Substitutions in a minibinder against a bacterial NadR/Ttd14 AAA domain-containing protein

This site on a bacterial NadR/Ttd14 AAA domain-containing protein mixes exposed aromatic and methionine side chains with charges of both signs. A binder, here a 63-residue minibinder, has to cover nonpolar surface while compensating any polar groups it strips of water. Every structure and outcome below is computed, with no affinity measured.

Target sequence: MPLKQGRRCMQKIVLTGGPCAGKSTVLQALKQRYGNKVMVVPEAATMLMGSGFPMPGRDLPWSPAWQECLQKAICSLQCALEDACMLAARENGAEILVCDRGLLDGAAYTEGGLPAFQEKFGLDTAAAHARYARIVHLESVAVCAPHLYGTASNQVRFESVEEAAALDAKTRAAWQGHPAWQQVSGAGGMDRVVENVFRLVDAMLAKPVKRPVQGFPIPTLRAA

Starting binder: MSKRRKMTNEEWREFFDELQAELAEVEREQPGAGDPRNRSPEYGDLLDAQFARLMLRALESSR

Structure prediction before any mutation:
Amino acid sequence: MPLKQGRRCMQKIVLTGGPCAGKSTVLQALKQRYGNKVMVVPEAATMLMGSGFPMPGRDLPWSPAWQECLQKAICSLQCALEDACMLAARENGAEILVCDRGLLDGAAYTEGGLPAFQEKFGLDTAAAHARYARIVHLESVAVCAPHLYGTASNQVRFESVEEAAALDAKTRAAWQGHPAWQQVSGAGGMDRVVENVFRLVDAMLAKPVKRPVQGFPIPTLRAA
Amino acid sequence: MSKRRKMTNEEWREFFDELQAELAEVEREQPGAGDPRNRSPEYGDLLDAQFARLMLRALESSR
């Protein structure tokens, strides 16, 4: 039986990395080059922060309970947002859905890393991995060229170079168990980074997936 | 190793006021930069960095 156009399965990938990895530049370049073939899932955390989620200092004091509520909301929204974007992508004929960070990125901010993050939020690693065809880690300037960290040409808003490099490493550790994890080197500057991501996406477009992509149930979250 | 210090509620308020001011400045220089459907790279990188700053300070407070 010949494959129909409607049986071409969308590939969902995560674009991740520490601070100053050039993620927004790469996302913009992808949208410009591939048009309707690529759709972006926006970052869940920034949607929550911009949409009336209660914030420390403004609405309440900071507490561990508040932080747990935020992380639970991010995890739940991430899954639902990706699933909704999948529906929109199918309607519009997109072939690749690029997540601006994914479900496991929160592990970089969890004491104890991925195992603690999964236990705290009730996440199954195999199920989380199965959501994504590929994890693309953009190497931060804080790692590949730390002496350039903090210059106007290489940085938007700054933490210390040591903290930025640590976040890059923690983000890598959160995702590196994924069978299709790969790093895009930050060496050679943003033009090279963008070119390498284009090569990856071009290869993906040349090898269509035959199985439908399916969403997974929203992870079970423990009450605080 | 140096001591760890929780941020006070006033420090948290000042932090969020600063984040809002940073976003407003980018929006003023690039009208429409914060449009969720067509966010500029500068606005997007700022949000990513702001989230990282938030989470690092929250992690320090939980210790």
């Amino acid at each position: 039986m010949p494959l129909k156009q409607g049986r071409r399965c969308m590939q969902k990938i995560v674009l991740t990395g520490g601070p100053c990895a050039g993620k927004s530049t790469v996302l913009q370049a992808l949208k410009q080059r591939y048009g309707n073939k690529v759709m972006v899932v926006p970052e869940a955390a920034t949607m929550l922060m911009g949409s009336g989620f209660p914030m420390p200092g403004r609405d309440l004091p900071w507490s561990p309970a508040w932080q747990e509520c935020l992380q639970k909301a991010i995890c739940s929204l991430q899954c639902a947002l990706e699933d909704a974007c999948m529906l929109a992508a199918r309607e519009n004929g997109a072939e690749i859905l690029v997540c601006d960070r994914g479900l496991l990125d929160g592990a970089a901010y969890t004491e104890g890393g991925l195992p603690a993050f999964q236990e705290k939020f009730g996440l199954d690693t195999a199920a989380a991995h199965a959501r994504y065809a590929r994890i693309v880690h953009l190497e931060s300037v804080a790692v590949c060229a730390p002496h350039l960290y903090g210059t106007a040409s290489n940085q938007v808003r700054f933490e210390s170079v040591e903290e930025a490099a640590a976040l890059d490493a923690k983000t890598r550790a959160a995702w590196q168990g994924h069978p299709a994890w790969q790093q895009v080197s930050g060496a050679g500057g943003m033009d090279r980074v963008v070119e390498n991501v284009f090569r990856l996406v071009d290869a993906m477009l040349a090898k269509p997936v035959k199985r439908p992509v399916q969403g997974f149930p929203i992870p079970t979250l423990r009450a605080a | 190793m140096s001591k760890r210090r929780k941020m006070t509620n006033e420090e948290w308020r000042e932090f969020f006021d600063e984040l809002q001011a940073e976003l407003a400045e980018v929006e003023r220089e690039q009208p429409g930069a914060g449009d969720p459907r067509n966010r500029s790279p500068e606005y997007g990188d700022l949000l990513d960095a702001q989230f990282a700053r938030l989470m690092l300070r929250a992690l320090e407070s939980s210790r």

The binder's first helix rests on a target loop running from Met55 to Trp62, while its second helix crosses the site from target Ser24 to Tyr109. All substitutions are in the binder. Each variant is built on and compared with the reference, meaning the best design so far.

1. The substitution p.Ala52Thr alters a second-helix residue that lies against target Tyr109. When you put it into the binder, predicted affinity for the target holds. Thr52 meets target Pro19 instead, and binder Arg4 picks up a backbone hydrogen bond to target Phe158. The small, branched side chain seems to trade one contact for another, and the reference keeps alanine.

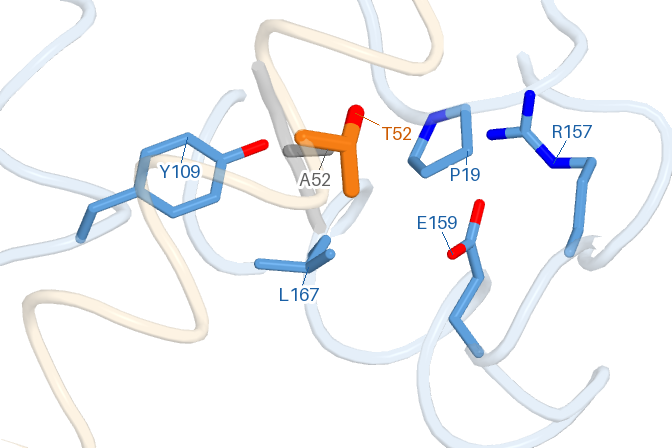
The p.Ala52Thr site with target Pro19, Tyr109 and Leu167; in all close-ups the old side chain is gray, the new one orange and the target's residues blue. Each close-up shows one of several predicted models, with close polar atoms joined by dashes; the text counts only contacts that most of the models share.

2. In the same helix, p.Leu47Asp replaces a leucine resting on target Thr46. When it is introduced into the reference, predicted binding is greatly weakened. No reliable bound arrangement emerges. A carboxylate is probably costly to bury here, especially as neighboring binder Asp48 already lies near target Glu43. Leucine stays.

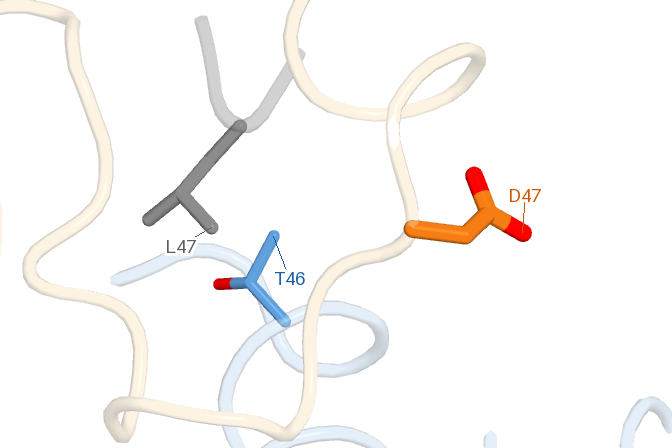
The p.Leu47Asp variant overlaid on the reference's pose, beside target Thr46.

3. The substitution p.Arg37Trp changes a loop residue that only grazes target Lys31. In terms of predicted binding, it makes the binder superior to the reference. Trp37 lies against target Pro42, Leu81 and Cys85 and makes a backbone hydrogen bond to Lys31, while binder Arg39 gains a hydrogen bond to target Thr46. The indole likely covers a nonpolar patch that arginine left unused. This variant becomes the reference.

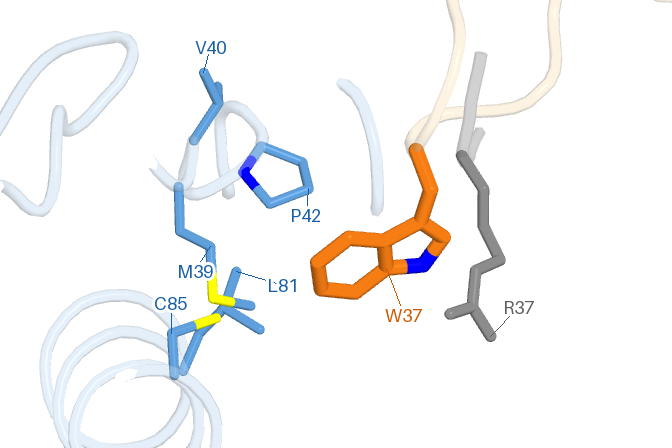
The p.Arg37Trp site with target Pro42, Leu81 and Cys85.

4. In the second helix, p.Gly44Ala adds a methyl group where glycine brushes target Ser24. With the reference as the baseline, it leaves predicted affinity about level. Ala44 is just as marginal a contact, and a backbone hydrogen bond to Ser24 passes from binder Asp45 to Pro41. The methyl appears to bury little, and glycine is retained.

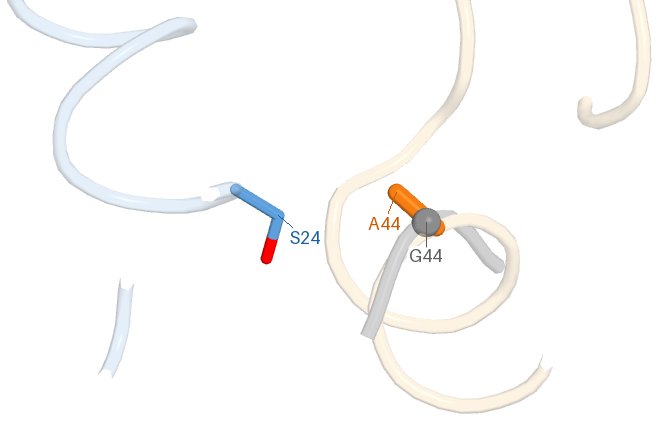
The p.Gly44Ala site next to target Ser24.

5. Near the start of that helix, p.Pro41Val replaces a proline sitting on target Ser24, Thr25 and Gln28. When you put it into the binder, predicted affinity rises. Val41 touches the same residues, so the contacts alone do not explain the gain. Its branched side chain may fit the target helix more snugly, or removing the proline ring may ease the backbone. Valine joins Trp37 in the reference.

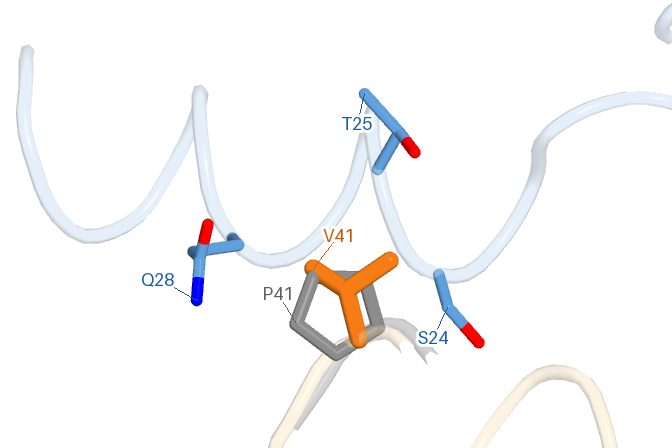
The p.Pro41Val site against target Ser24, Thr25 and Gln28.

6. The variant p.Arg39Tyr + p.Glu42Arg + p.Leu47Phe + p.Met55Phe spans the middle loop and second helix. Arg39 hydrogen-bonds to target Thr46, Glu42 skims target Gln155, Leu47 rests on Thr46, and Met55 contacts target Gln71 and Tyr109. When the set is introduced, predicted binding is severely weakened. The complex has no dependable model. Rigid rings may crowd places that suited leucine and methionine, but no one substitution can be blamed, and none is kept.

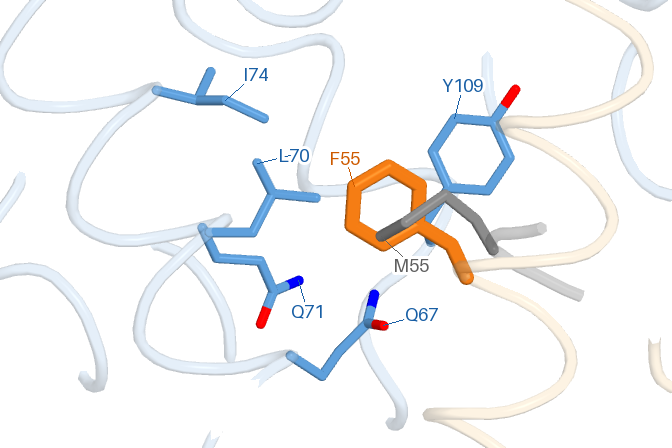
The p.Met55Phe site with target Gln67, Leu70, Gln71, Ile74 and Tyr109.

7. In the binder's tail, p.Leu59Gln changes a residue in glancing contact with target Tyr109 and Glu111. In predicted binding, the variant is on par with the reference. Gln59 lies against Tyr109 and hydrogen-bonds to its backbone, but binder Arg53 loses its bond to the backbone of target Arg157. Gain and loss may cancel, and the reference is unchanged.

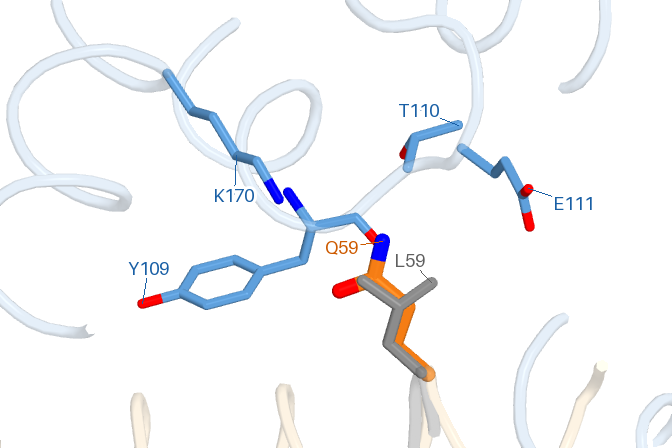
The p.Leu59Gln site with target Tyr109, Thr110, Glu111 and Lys170.

8. At the end of the second helix, p.Ala58Gln lengthens a side chain that touches target Trp62. Relative to the reference, it keeps predicted affinity at baseline. Gln58 reaches target Trp66 and Gln67 instead, while binder Leu56 loses contact with target Tyr109. There seems to be room for a longer polar group but no net reward, so it is not carried forward.

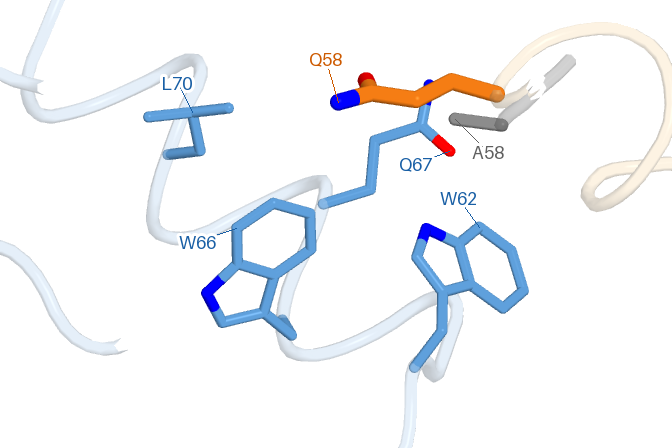
The p.Ala58Gln site with target Trp62, Trp66 and Gln67.

9. Back in the middle loop, p.Asn38Ile replaces an asparagine that just reaches target Lys31. When you put it into the binder, predicted affinity falls steeply. Ile38 has no persistent contact with the target, and losing so faint a touch hardly explains the drop. Asparagine accepts backbone angles that most side chains disfavor, so it may shape the loop carrying Trp37. The reference keeps it.

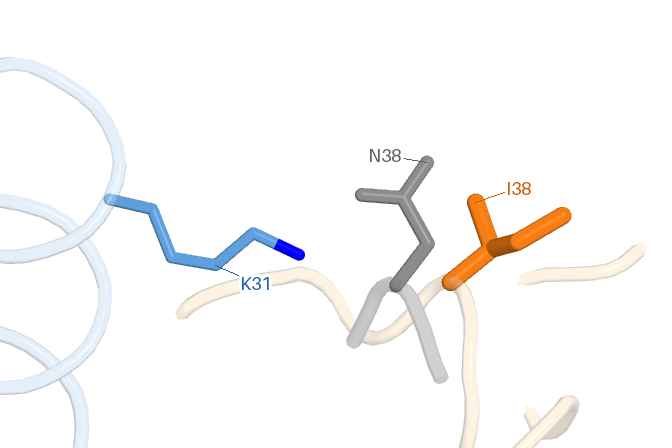
The p.Asn38Ile site near target Lys31.

10. At the C-terminus, p.Arg63Lys alters a residue that forms a salt bridge with target Glu111 but also sits near the positive charge of target Lys170. When it is introduced into the reference, predicted binding is essentially unchanged. Lys63 only brushes Glu111. An exposed ion pair on a chain end is probably worth little, particularly with a repulsion beside it. Arginine remains.

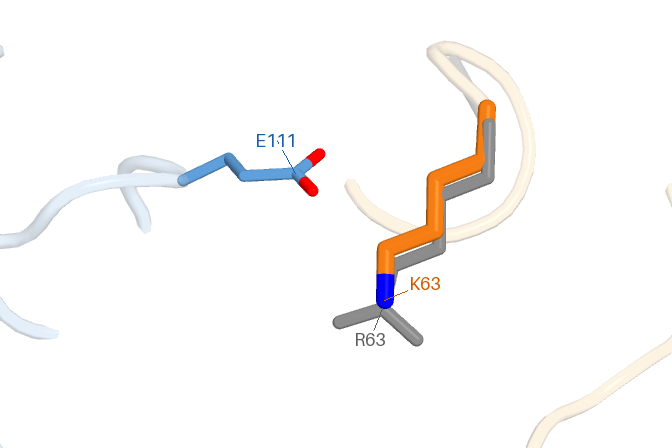
The p.Arg63Lys site beside target Glu111.

11. The variant p.Arg13Asp + p.Val41Ile + p.Leu47His + p.Asp48Asn involves both helices. On the target, Arg13 hydrogen-bonds to the Gly57 backbone, Val41 covers Ser24, Thr25 and Gln28, Leu47 meets Thr46, and Asp48 forms salt bridges with Lys23 and Arg101. In predicted binding, the combination is inferior to the reference. The binder shifts: Asp13 bonds to the target Trp62 backbone, His47 to target Glu43 and Thr46, and Asn48 to target Ser24, while Ile41 keeps valine's partners. These bonds may not repay the lost salt bridges and binder Trp12's departure from target Pro56 and Trp62. The individual effects cannot be separated, and the set is dropped.

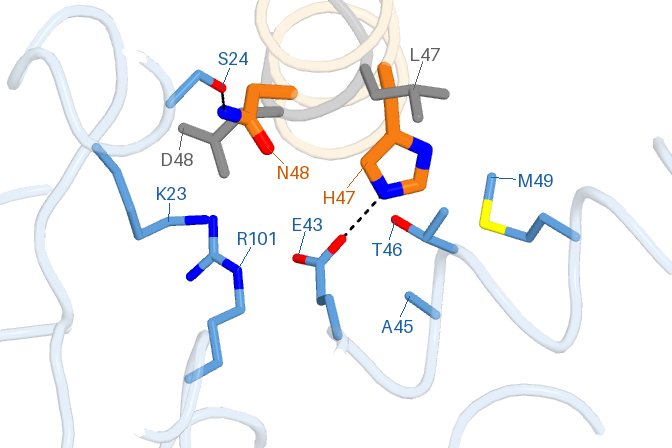
The p.Asp48Asn and p.Leu47His sites with target Lys23, Ser24, Glu43, Thr46 and Arg101.

12. In p.Asn38Tyr + p.Val41Ser + p.Gly44Asp + p.Arg63His, the original residues respectively graze target Lys31, cover target Ser24, Thr25 and Gln28, brush Ser24, and pair with target Glu111. Against the reference, the set sharply lowers predicted affinity. Tyr38 finds no stable partner, Ser41 and Asp44 make only faint contact, and His63 hydrogen-bonds to Glu111. Binder Pro36 also leaves target Pro42 and Met47. A disturbed loop would agree with variant 9, though thinner packing at position 41 could also contribute. Nothing is retained.

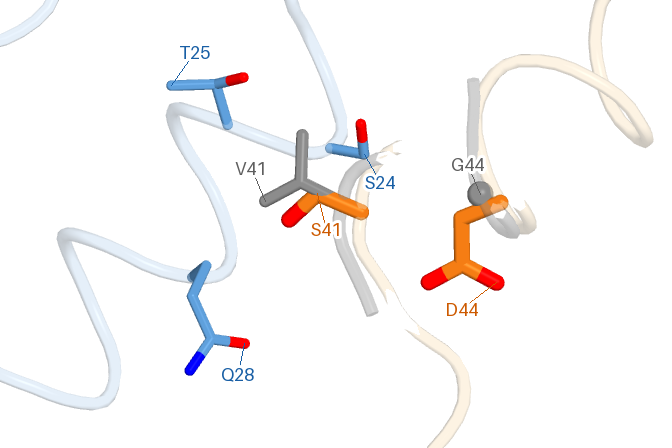
The p.Val41Ser and p.Gly44Asp sites with target Ser24, Thr25 and Gln28.

13. The variant p.Leu47Ile + p.Asp48Gly + p.Arg53Leu + p.Leu59Lys runs along the second helix into the tail. On the target, Leu47 touches Thr46, Asp48 pairs with Lys23 and Arg101, Arg53 lies on Arg157 and Phe158 with a bond to the Arg157 backbone, and Leu59 skims Tyr109 and Glu111. When you put these substitutions into the binder, predicted affinity falls drastically. No trustworthy complex is obtained. Glycine removes the carboxylate and may loosen the helix, but any of the other changes could share responsibility. The reference stands.

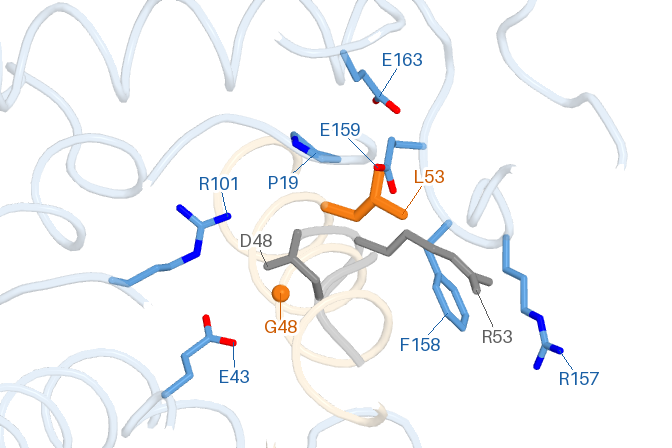
The p.Arg53Leu and p.Asp48Gly sites with target Glu43, Arg101, Arg157 and Phe158.

14. In the first helix, p.Trp12Thr shrinks a side chain that lies against target Pro56 and Trp62. When it is introduced into the reference, predicted binding is weakened. Thr12 reaches only Pro56. Binder Arg39 gains salt bridges to target Glu43 and Asp100, though it also nears target Lys23, and binder Arg57 loses its bridge to target Glu159. The broad indole likely provides coverage that threonine cannot, so tryptophan stays.

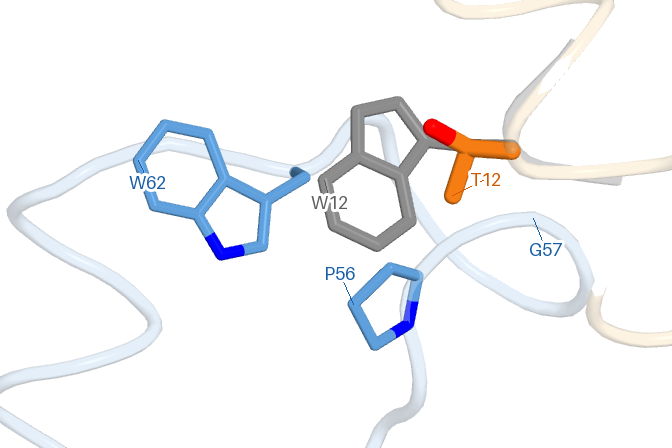
The p.Trp12Thr site with target Pro56, Gly57 and Trp62.

15. The substitution p.Leu56Met changes a second-helix residue in contact with target Tyr109, Phe158, Glu163 and Leu167. In predicted binding, it leaves the binder comparable to the reference. Met56 keeps only Tyr109 and Leu167, and binder Arg4 loses its salt bridge to target Glu159. Leucine's exact shape therefore seems unimportant, but the reference is unchanged.

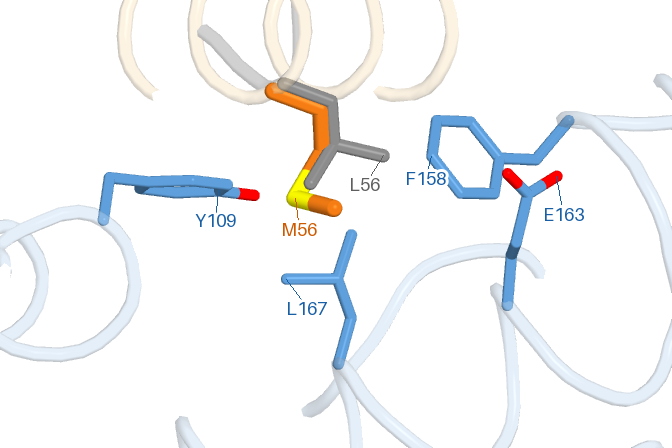
The p.Leu56Met site with target Tyr109, Phe158, Glu163 and Leu167.

16. The variant p.Leu56Ala + p.Ala58Asn + p.Leu59Gln + p.Glu60Phe remodels the helix end and tail. Leu56 contacts target Tyr109, Phe158, Glu163 and Leu167, Ala58 touches target Trp62, Leu59 grazes Tyr109 and target Glu111, and Glu60 has no lasting partner. With the reference as the baseline, the set raises predicted affinity. Phe60 settles against target Tyr109 and Lys170, Ala56 retains only Tyr109, Asn58 stays on Trp62, and Gln59 remains peripheral. Plausibly the smaller alanine makes room for the ring, and removing glutamate avoids repulsion from target Glu163. Gln59 alone was neutral in variant 7, and the other substitutions were not tested singly, so credit goes to the group. It becomes the reference.

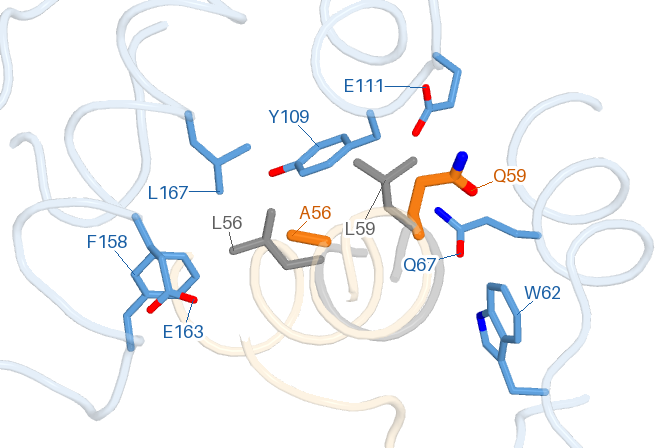
The p.Leu56Ala and p.Leu59Gln sites with target Trp62, Tyr109, Glu111, Phe158 and Leu167.

17. In the middle of the second helix, p.Phe51Tyr adds a hydroxyl to a ring seated among target Ala45, Met49 and Ile74. When you put it into the binder, predicted affinity falls. Tyr51 keeps the same neighbors and shows no new hydrogen bond. The likely cost is burying a polar group without a partner in a nonpolar pocket. Phenylalanine is kept.

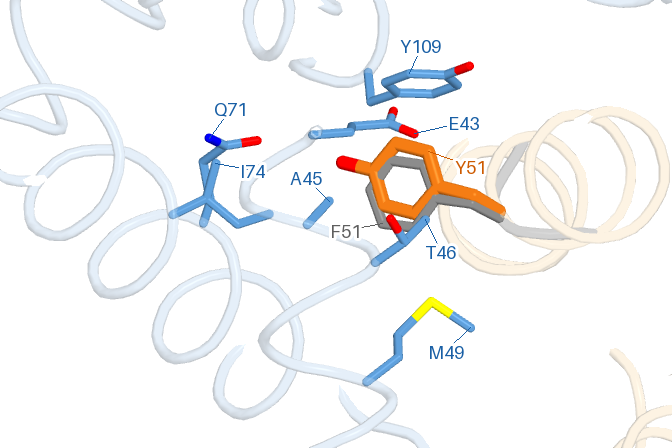
The p.Phe51Tyr site with target Ala45, Met49 and Ile74.

18. In the first helix, p.Asn9Gln extends an amide that hydrogen-bonds to the backbone of target Gly57. When it is introduced into the reference, predicted binding stays much the same. Gln9 keeps that bond, adds one to the target Leu60 backbone, and touches target Gly57 and Pro61. The longer side chain may lose as much in flexibility as it gains in contact. Asparagine stays.

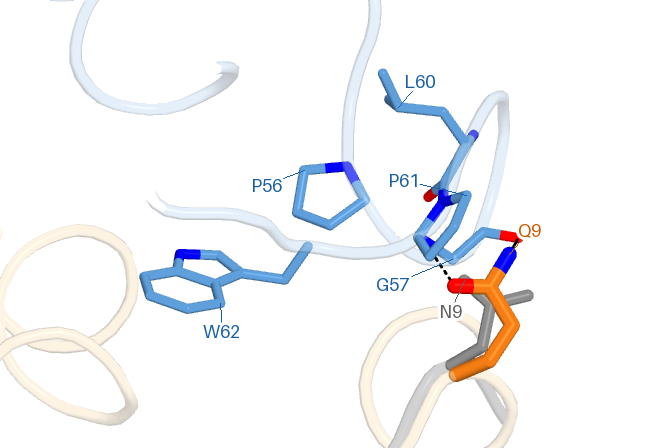
The p.Asn9Gln site with target Gly57, Leu60 and Pro61.

The best design overall is variant 16, which differs from the start by p.Arg37Trp + p.Pro41Val + p.Leu56Ala + p.Ala58Asn + p.Leu59Gln + p.Glu60Phe. It is predicted to bind far better than the starting binder, and its interface is modelled with confidence.

Final binder: MSKRRKMTNEEWREFFDELQAELAEVEREQPGAGDPWNRSVEYGDLLDAQFARLMARNQFSSR

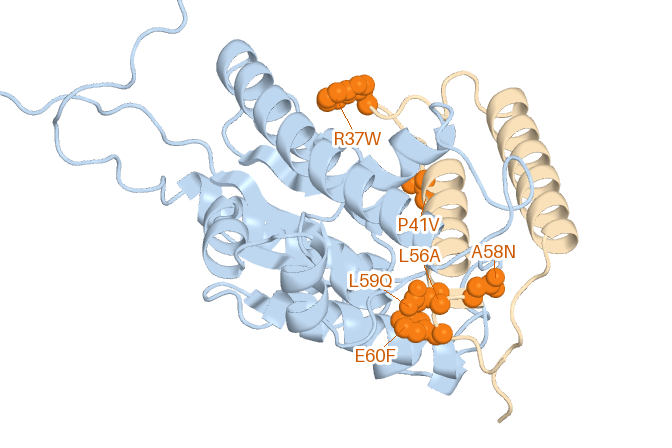
The whole final complex, with the target pale blue, the binder pale orange and the side chains that differ from the start as orange spheres.

For this target, the predictions favor nonpolar side chains matched to separate patches. These are tryptophan at binder position 12 against target Pro56 and Trp62, tryptophan at 37 against target Pro42 and Cys85, valine at 41 on the Ser24 helix, leucine at 47 on target Thr46, and phenylalanine at 51 among target Ala45, Met49 and Ile74. Around target Tyr109 they favor binder Ala56 and Phe60, as part of a set with Asn58 and Gln59.

The modelled interface also retains binder Met55 against target Tyr109, binder Asp48 paired with target Lys23 and Arg101, and binder Arg4, Arg53 and Arg57 facing target Glu159, though none of these was changed alone. Asn38 is worth keeping despite its scant contact. Binder positions 9, 44, 52, 58, 59 and 63 tolerate the single substitutions tried, with no predicted gain. The predictions argue against a carboxylate at 47, a hydroxyl on the ring at 51, a small residue at 12 and a bulky hydrophobe at 38.